Nanobody design against a HIRAN domain-containing protein

The surface this nanobody covers on its target, a HIRAN domain-containing protein from Atopobiaceae, centres on a largely helical stretch where proline, tyrosine and aliphatic side chains lie among acidic ones. All structures and binding outcomes here are computed predictions, and none comes from an experiment.

Target sequence: MYSPTKLVDSFVISGLPYYDAPLIFDQLKLGSDLTIVPERDNPYDPEALALYSNNNKLGFIPKESNSLWSTLLFYGHQNIITCKITQLSDHHGHLLVKAGLYVIDAR

Starting nanobody: QLQLVESGGGLVQAGGSMRLSCAASRNVPLFKGGWHRQAPGKQRELVAKIEDTTGDYADSVKGRFTISRDNTKNTVYLQMNSLKVEDTAVYYCAAVDILDRRVYWGQGTQVTVSS

Predicted complex (target, then binder):
Amino acid sequence: MYSPTKLVDSFVISGLPYYDAPLIFDQLKLGSDLTIVPERDNPYDPEALALYSNNNKLGFIPKESNSLWSTLLFYGHQNIITCKITQLSDHHGHLLVKAGLYVIDAR
Amino acid sequence: QLQLVESGGGLVQAGGSMRLSCAASRNVPLFKGGWHRQAPGKQRELVAKIEDTTGDYADSVKGRFTISRDNTKNTVYLQMNSLKVEDTAVYYCAAVDILDRRVYWGQGTQVTVSS
């Protein structure tokens, strides 16, 4: 039995050129799931949420968007949250990956 | 402009070992790099990546392949042990230049593993 999911937040992944995305961009696909990994020991942002495609770090959920999601994950609610790639573009070497956060609608 | 040149490919029997080299035209400080491979009829796949001194590997090669770097020679290596026929592919090195935020690719080197 599937519960429907609803798109709750959408964002451009932060920090893309500094992590693994340039190495594996041609392997990324629309609709692919991303893994959200809290970095609670991050010295710049204890609410930082890293995003992975398999074992490749793509970057972060933007800081201005991460507080709600970091809180939900801290209290163990990862099973109601899905992150998926919603847009891919490479404009003259400038990579863009947008992602969406989806939540189970149990109402 | 960064230029990458692979070398060390060739023919090897299954169970054998081979070391690929990827020479960079200049020092690439604190770079991310990797080795990809493309078998006939398949999509190119990341096989190993290195950031600074830490390597990470695709499941299909864990325990058999080792990526390493020698900064004095501007070279990244891929040591391939216990080679299998399914490892046959063109191997490409790639490196990210963090100053211009671009990925650079080598032209590839053929690795053929015969039974």

Numbering runs sequentially along each chain, not by an antibody scheme. At the start, binder K32 in CDR1 and K49 in CDR2 form salt bridges with target D20, while CDR3 covers target P17, Y18 and P22. From the binder's framework, H36 hydrogen-bonds to the backbone of target L23, L46 rests on target I24, and R44 pairs with target D26. Each candidate is made from the parent, the best design so far, and compared with it.

Candidate 1. Problem: Is K32Y+K49Y predicted to strengthen or weaken the complex? Solution: Weaken it. Both lysines pair with target D20, and binder K49 also hydrogen-bonds to target N56 and the backbone of N55. With tyrosines there, the binder cannot be placed reliably. Removing both positive charges beside an aspartate may be the cost, but neither change is tested separately.

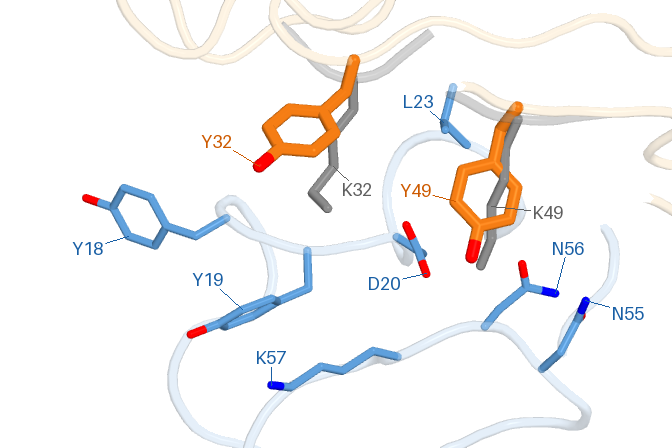
K32Y+K49Y laid onto the parent's pose near target Y19, D20 and N56, with old side chains gray, new ones orange and target residues blue. In every panel, a dashed line is a polar contact in that particular model; a bond that most other predictions lack is treated as absent in the text.

Candidate 2. Problem: Can you tell me whether K32L+G33E+D56S+V103L is expected to bind less or more avidly than the parent? Solution: Less avidly. In the parent, binder K32 pairs with target D20, G33 and D56 graze target L23 and N55 respectively, and V103 rests on target P22. The candidate has no dependable pose, so contacts cannot apportion the loss.

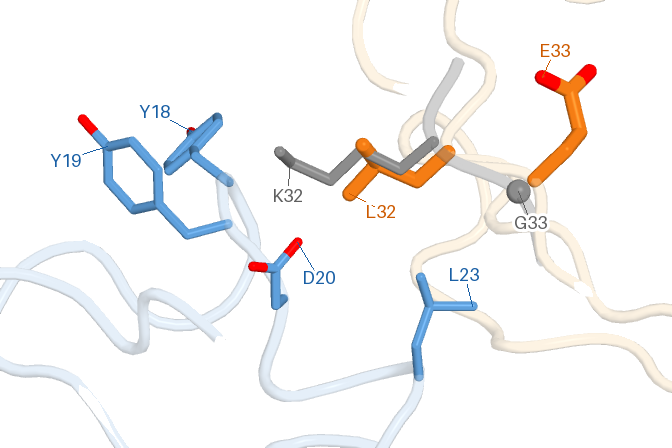
K32L+G33E laid onto the parent's pose near target Y19, D20 and L23.

Candidate 3. Problem: Does F31I+G33A leave predicted binding intact? Solution: Yes, and it improves it greatly, making this the new parent. The contacts do not explain why: in CDR1, position 31 has no lasting target contact before or after, and position 33 still only brushes target L23. The pair may help shape the loop, since alanine restricts a backbone more than glycine does.

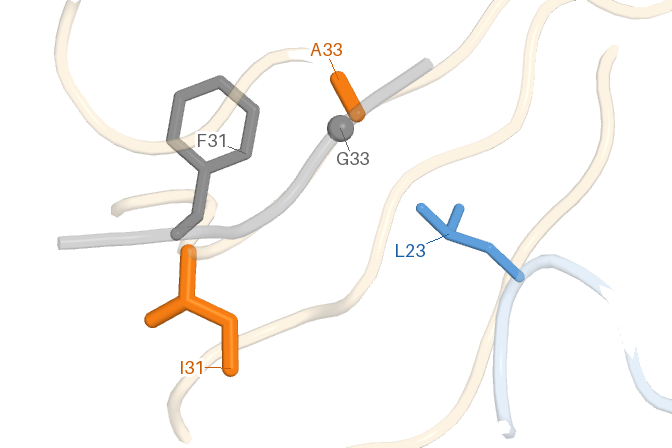
F31I+G33A with target L23.

Candidate 4. Problem: Is modelled binding preserved, improved or reduced following T54V+I98R+R101L+V103L? Solution: Improved, and all four changes are carried forward. In CDR3, L103 keeps valine's contact with target P22, reaches target L95 and forms a backbone-to-backbone hydrogen bond with target G93. Binder L101 covers target P17 and Y18 as arginine did, R98 skims target Y18, and V54 in CDR2 makes no stable contact. Elsewhere, binder I31 and R102 settle against target Y18 and H92 respectively, and K32 bonds to the backbone of target Y19. Binder K32 and K49 lose packing against target D20 but keep their salt bridges, and K49 loses its bond to target N55. Broader CDR3 contact plausibly drives the gain, though no change is isolated.

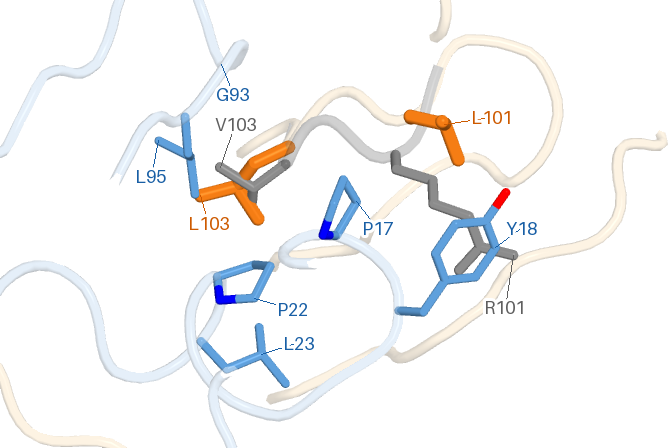
R101L+V103L near target P17, Y18, P22, G93 and L95, with the old binder laid onto the new pose.

Candidate 5. Problem: What is the impact of G34I+K49R on predicted binding strength? Solution: It decreases sharply. In the parent, G34 in CDR1 lies just within reach of target L23, while K49 leans on that leucine and pairs with target D20. Arginine keeps the charge, but both changes add bulk. Crowding is possible, though no trustworthy pose emerges to show it.

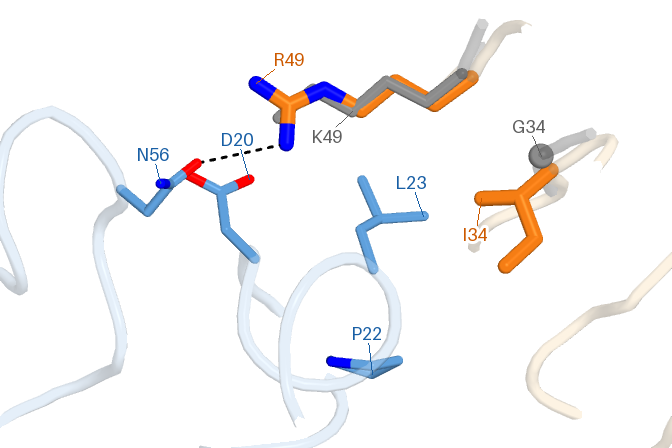
G34I+K49R with target D20, P22, L23 and N56.

Candidate 6. Problem: Does G34H+R102S strengthen or weaken the modelled complex? Solution: Weakens it greatly. Binder H34 presses on target L23, and binder H36 loses its hydrogen bond to that residue's backbone. In CDR3, R102 lies along target H92, G93 and H94 and bonds to the H92 backbone, whereas serine meets G93 and bonds to H94. The new contacts may be poor substitutes for those lost at either site.

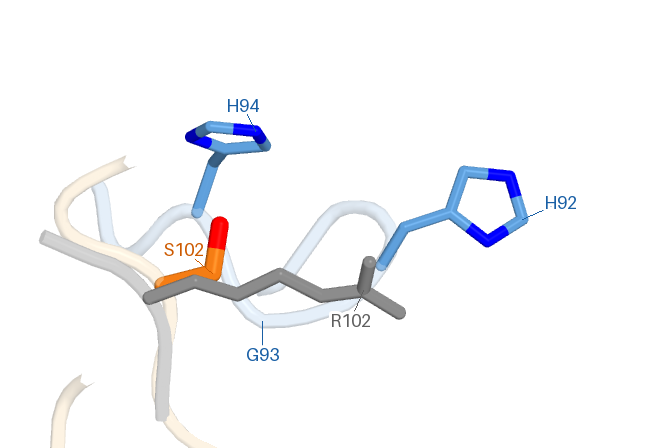
R102S with target H92, G93 and H94.

Candidate 7. Problem: Would you expect R102Y to bind less or more avidly than the parent? Solution: Far less avidly, by prediction. Tyrosine keeps only target G93 among arginine's partners. The hydrogen bonds from binder L103 to target G93 and from binder K32 to target Y19 disappear, and the lysines repack around target D20 and L23. A rigid aromatic ring may fit poorly here, although lost contacts alone need not explain the drop.

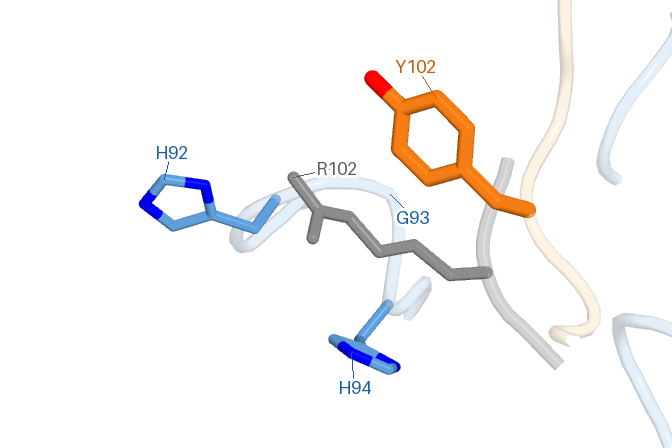
R102Y with target H92, G93 and H94.

Candidate 8. Problem: Does D100Y leave computed binding intact? Solution: No, it impairs it severely. D100 in CDR3 only grazes target H94, and tyrosine finds no regular partner. Binder L46 and K49 slip off target L23, and K32 loses its bond to target Y19, although both lysines gain other packing. The effect looks indirect, perhaps through the loop's shape or charge.

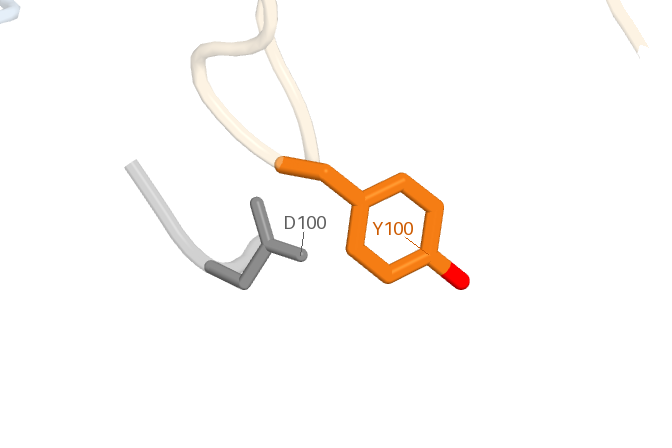
D100Y, with no target residue close enough to be drawn.

Candidate 9. Problem: Is predicted binding preserved, improved or reduced following G34E+D100P+R102G+L103I? Solution: Greatly reduced. The binder adopts a different pose. Its E34 bonds to target S67 and meets L68, while I103 trades target P22, G93 and L95 for L68, W69 and L72. Binder G102 merely brushes target L72, and P100 holds no contact. Proline and glycine may reshape CDR3, but any of the four changes could contribute.

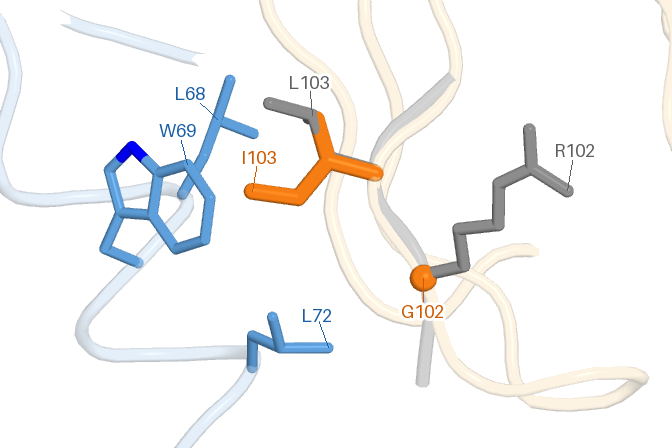
R102G+L103I near target L68, W69 and L72, with the old binder laid onto the new pose.

Candidate 10. Problem: How does V96M+R102H affect computed binding strength? Solution: It falls steeply. In the parent's CDR3, V96 sits against target P22 and R102 spans target H92 to H94. Methionine may be too long for the first site, or histidine ill suited to the second, but the candidate's placement is too uncertain to tell.

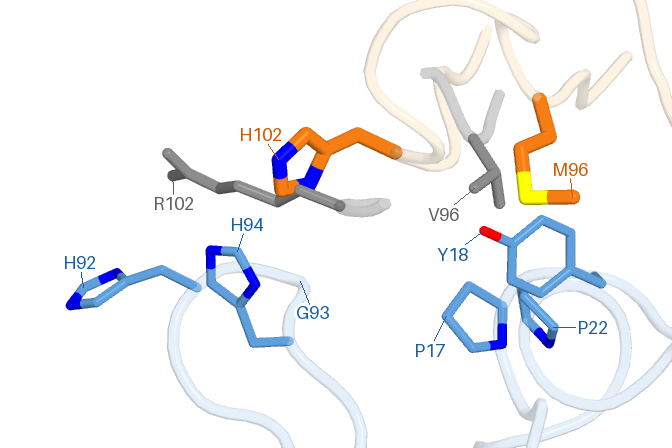
V96M+R102H with target P22, H92, G93 and H94.

Candidate 11. Problem: Is I31Y+A33L+K49G+R102S predicted to strengthen or weaken the complex? Solution: Weaken it greatly. The changes enlarge two CDR1 residues beside target Y18 and L23, remove K49's salt bridge to target D20, and shorten the side chain lying along target H92 to H94. No convincing pose results, and the causes cannot be separated.

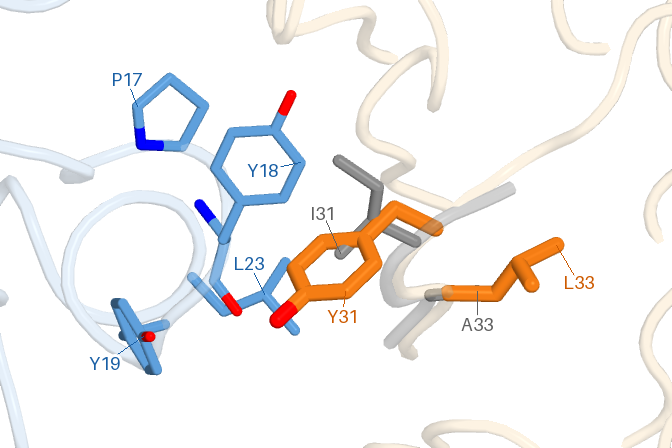
I31Y+A33L laid onto the parent's pose near target P17, Y18, Y19 and L23.

Candidate 12. Problem: Can you say whether A33Y is modelled to bind less or more avidly than the parent? Solution: Far less avidly. Despite its size, tyrosine makes only glancing contact with target L23, as alanine does. Binder R102 loses its packing against target H92 and G93, and K49 shifts from target L23 toward D20 and N55. The ring seems to disturb the binder's seating while adding little of its own.

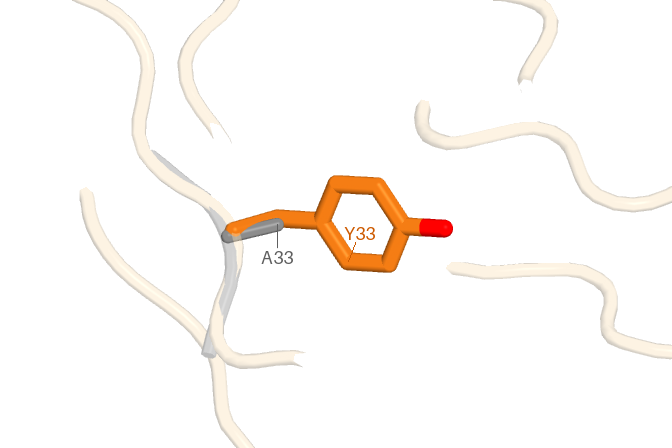
A33Y with the old binder laid onto the new pose and no target residue near enough to draw.

Candidate 13. Problem: Does I31F+E51L+L101Y+R102T leave predicted binding intact? Solution: No, it impairs it badly. Aromatic rings replace binder I31 and L101, both of which rest on target Y18, and threonine replaces the arginine beside target H92. E51 in CDR2 has no persistent target contact to lose. Crowding near target Y18 is conceivable, but there is no reliable pose to check.

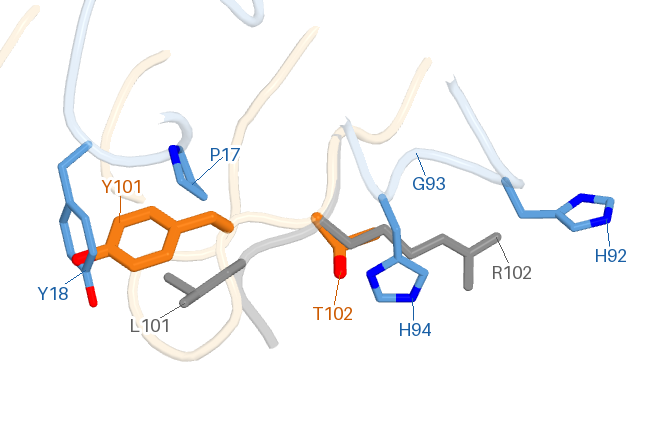
L101Y+R102T laid onto the parent's pose near target P17, Y18, H92 and H94.

Candidate 14. Problem: Is computed binding preserved, improved or reduced following P29D+K32I+L99D+L101G? Solution: Roughly preserved, and the parent stays. Binder I32 gives up lysine's contacts with target Y19 and D20 to lie against target L23. Binder G101 loses leucine's packing against target P17 and Y18, while I31 picks up P17. Neither new aspartate engages the target. The changes could each be neutral, or gains and losses could cancel.

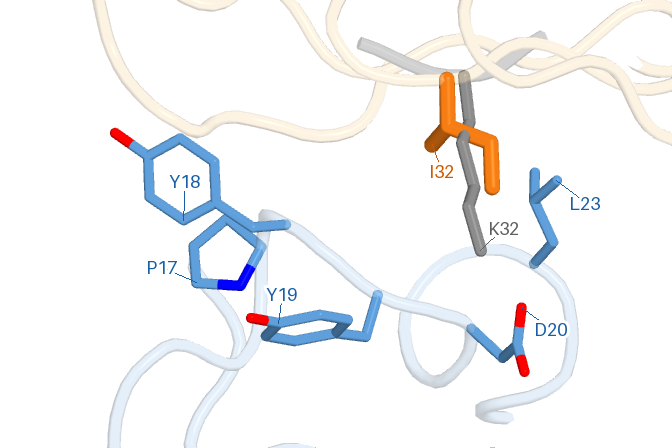
K32I with target P17, Y18, Y19, D20 and L23.

Candidate 15. Problem: What does G34I do to predicted binding strength? Solution: It decreases it sharply. Glycine only just reaches target L23, and with isoleucine the binder finds no credible placement. This change is therefore enough for a large loss without the K49R of candidate 5. The position probably has little room for a bulky side chain.

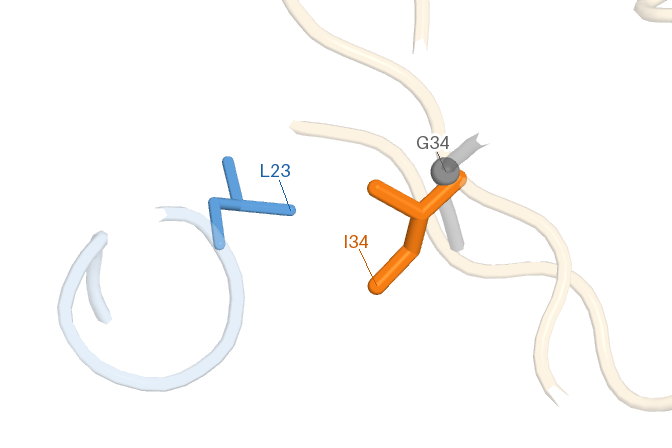
G34I with target L23.

Candidate 16. Problem: Does G34S+K49N+L101D+R102F strengthen or weaken the modelled complex? Solution: Weakens it greatly, leaving the pose unresolved. The binder loses its glycine beside target L23, a positive charge at target D20, nonpolar cover for target P17 and Y18, and its arginine along target H92. Candidates 7 and 15 cast suspicion on positions 102 and 34, without isolating these particular changes.

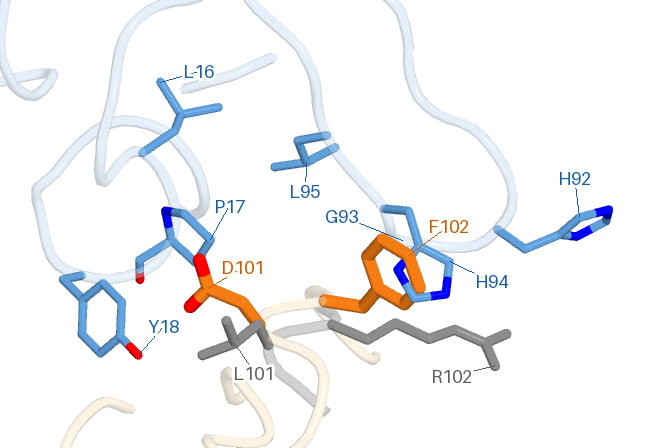
L101D+R102F laid onto the parent's pose near target P17, Y18, H92 and H94.

Candidate 17. Problem: May I ask whether R102L is predicted to bind less or more avidly than the parent? Solution: About equally avidly, so the parent stays. Leucine keeps only target G93 among arginine's partners, and the hydrogen bonds from binder L103 and K32 to the target backbone are lost. Tyrosine loses these same contacts and fares far worse, so they do not explain the difference. A flexible, nonaromatic side chain may simply fit better.

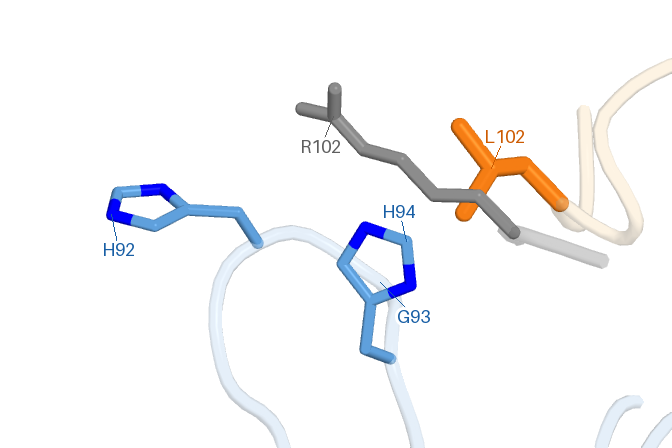
R102L with target H92, G93 and H94.

Candidate 18. Problem: Does K32I leave computed binding intact? Solution: Yes, and it improves it, so the change is kept. Lysine's salt bridge to target D20 and its packing and hydrogen bond with target Y19 give way to isoleucine against target L23. Covering that leucine may be worth more than a second charge at D20, which binder K49 still engages. By inference, the other changes in candidate 14 together offset this gain.

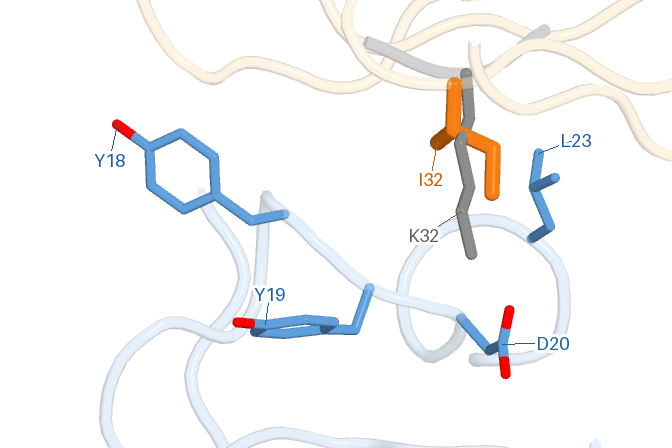
K32I with target Y18, Y19, D20 and L23.

The best design overall is candidate 18, which carries F31I+K32I+G33A+T54V+I98R+R101L+V103L. It is predicted to bind far better than the start, with moderate confidence in the modelled interface.

Final nanobody: QLQLVESGGGLVQAGGSMRLSCAASRNVPLIIAGWHRQAPGKQRELVAKIEDTVGDYADSVKGRFTISRDNTKNTVYLQMNSLKVEDTAVYYCAAVDRLDLRLYWGQGTQVTVSS

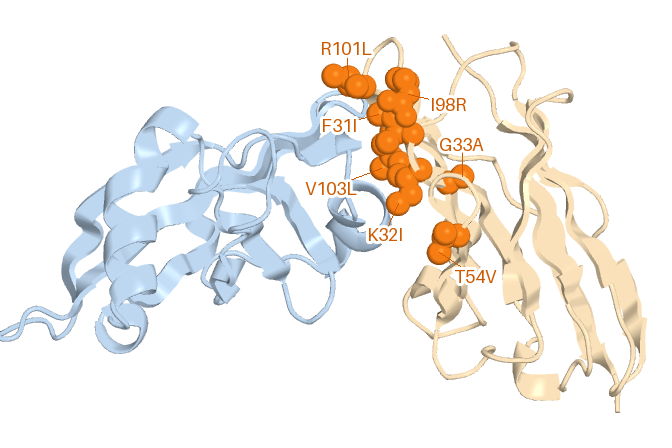
The whole final complex, with the target pale blue, the binder pale orange and side chains that differ from the start as orange spheres.

What, then, does this target want? The predictions favor medium-sized aliphatic side chains over its helical patch: binder I31 and L101 on target Y18, with L101 also on P17; binder I32 and L46 on target L23, with L46 also on I24; and binder V96 and L103 on target P22, with L103 reaching L95. Only the gain from I32 is shown by a single change.

Around this core, the favored design keeps binder K49 paired with target D20, and hydrogen bonds from binder H36, R102 and L103 to the target backbone at L23, H92 and G93 respectively. Leucine serves about as well as arginine at binder position 102. The predictions also favor keeping binder A33 and G34 small and retaining D100, although all three scarcely meet the target. They disfavor tyrosine at binder positions 33, 100 and 102, and isoleucine at 34.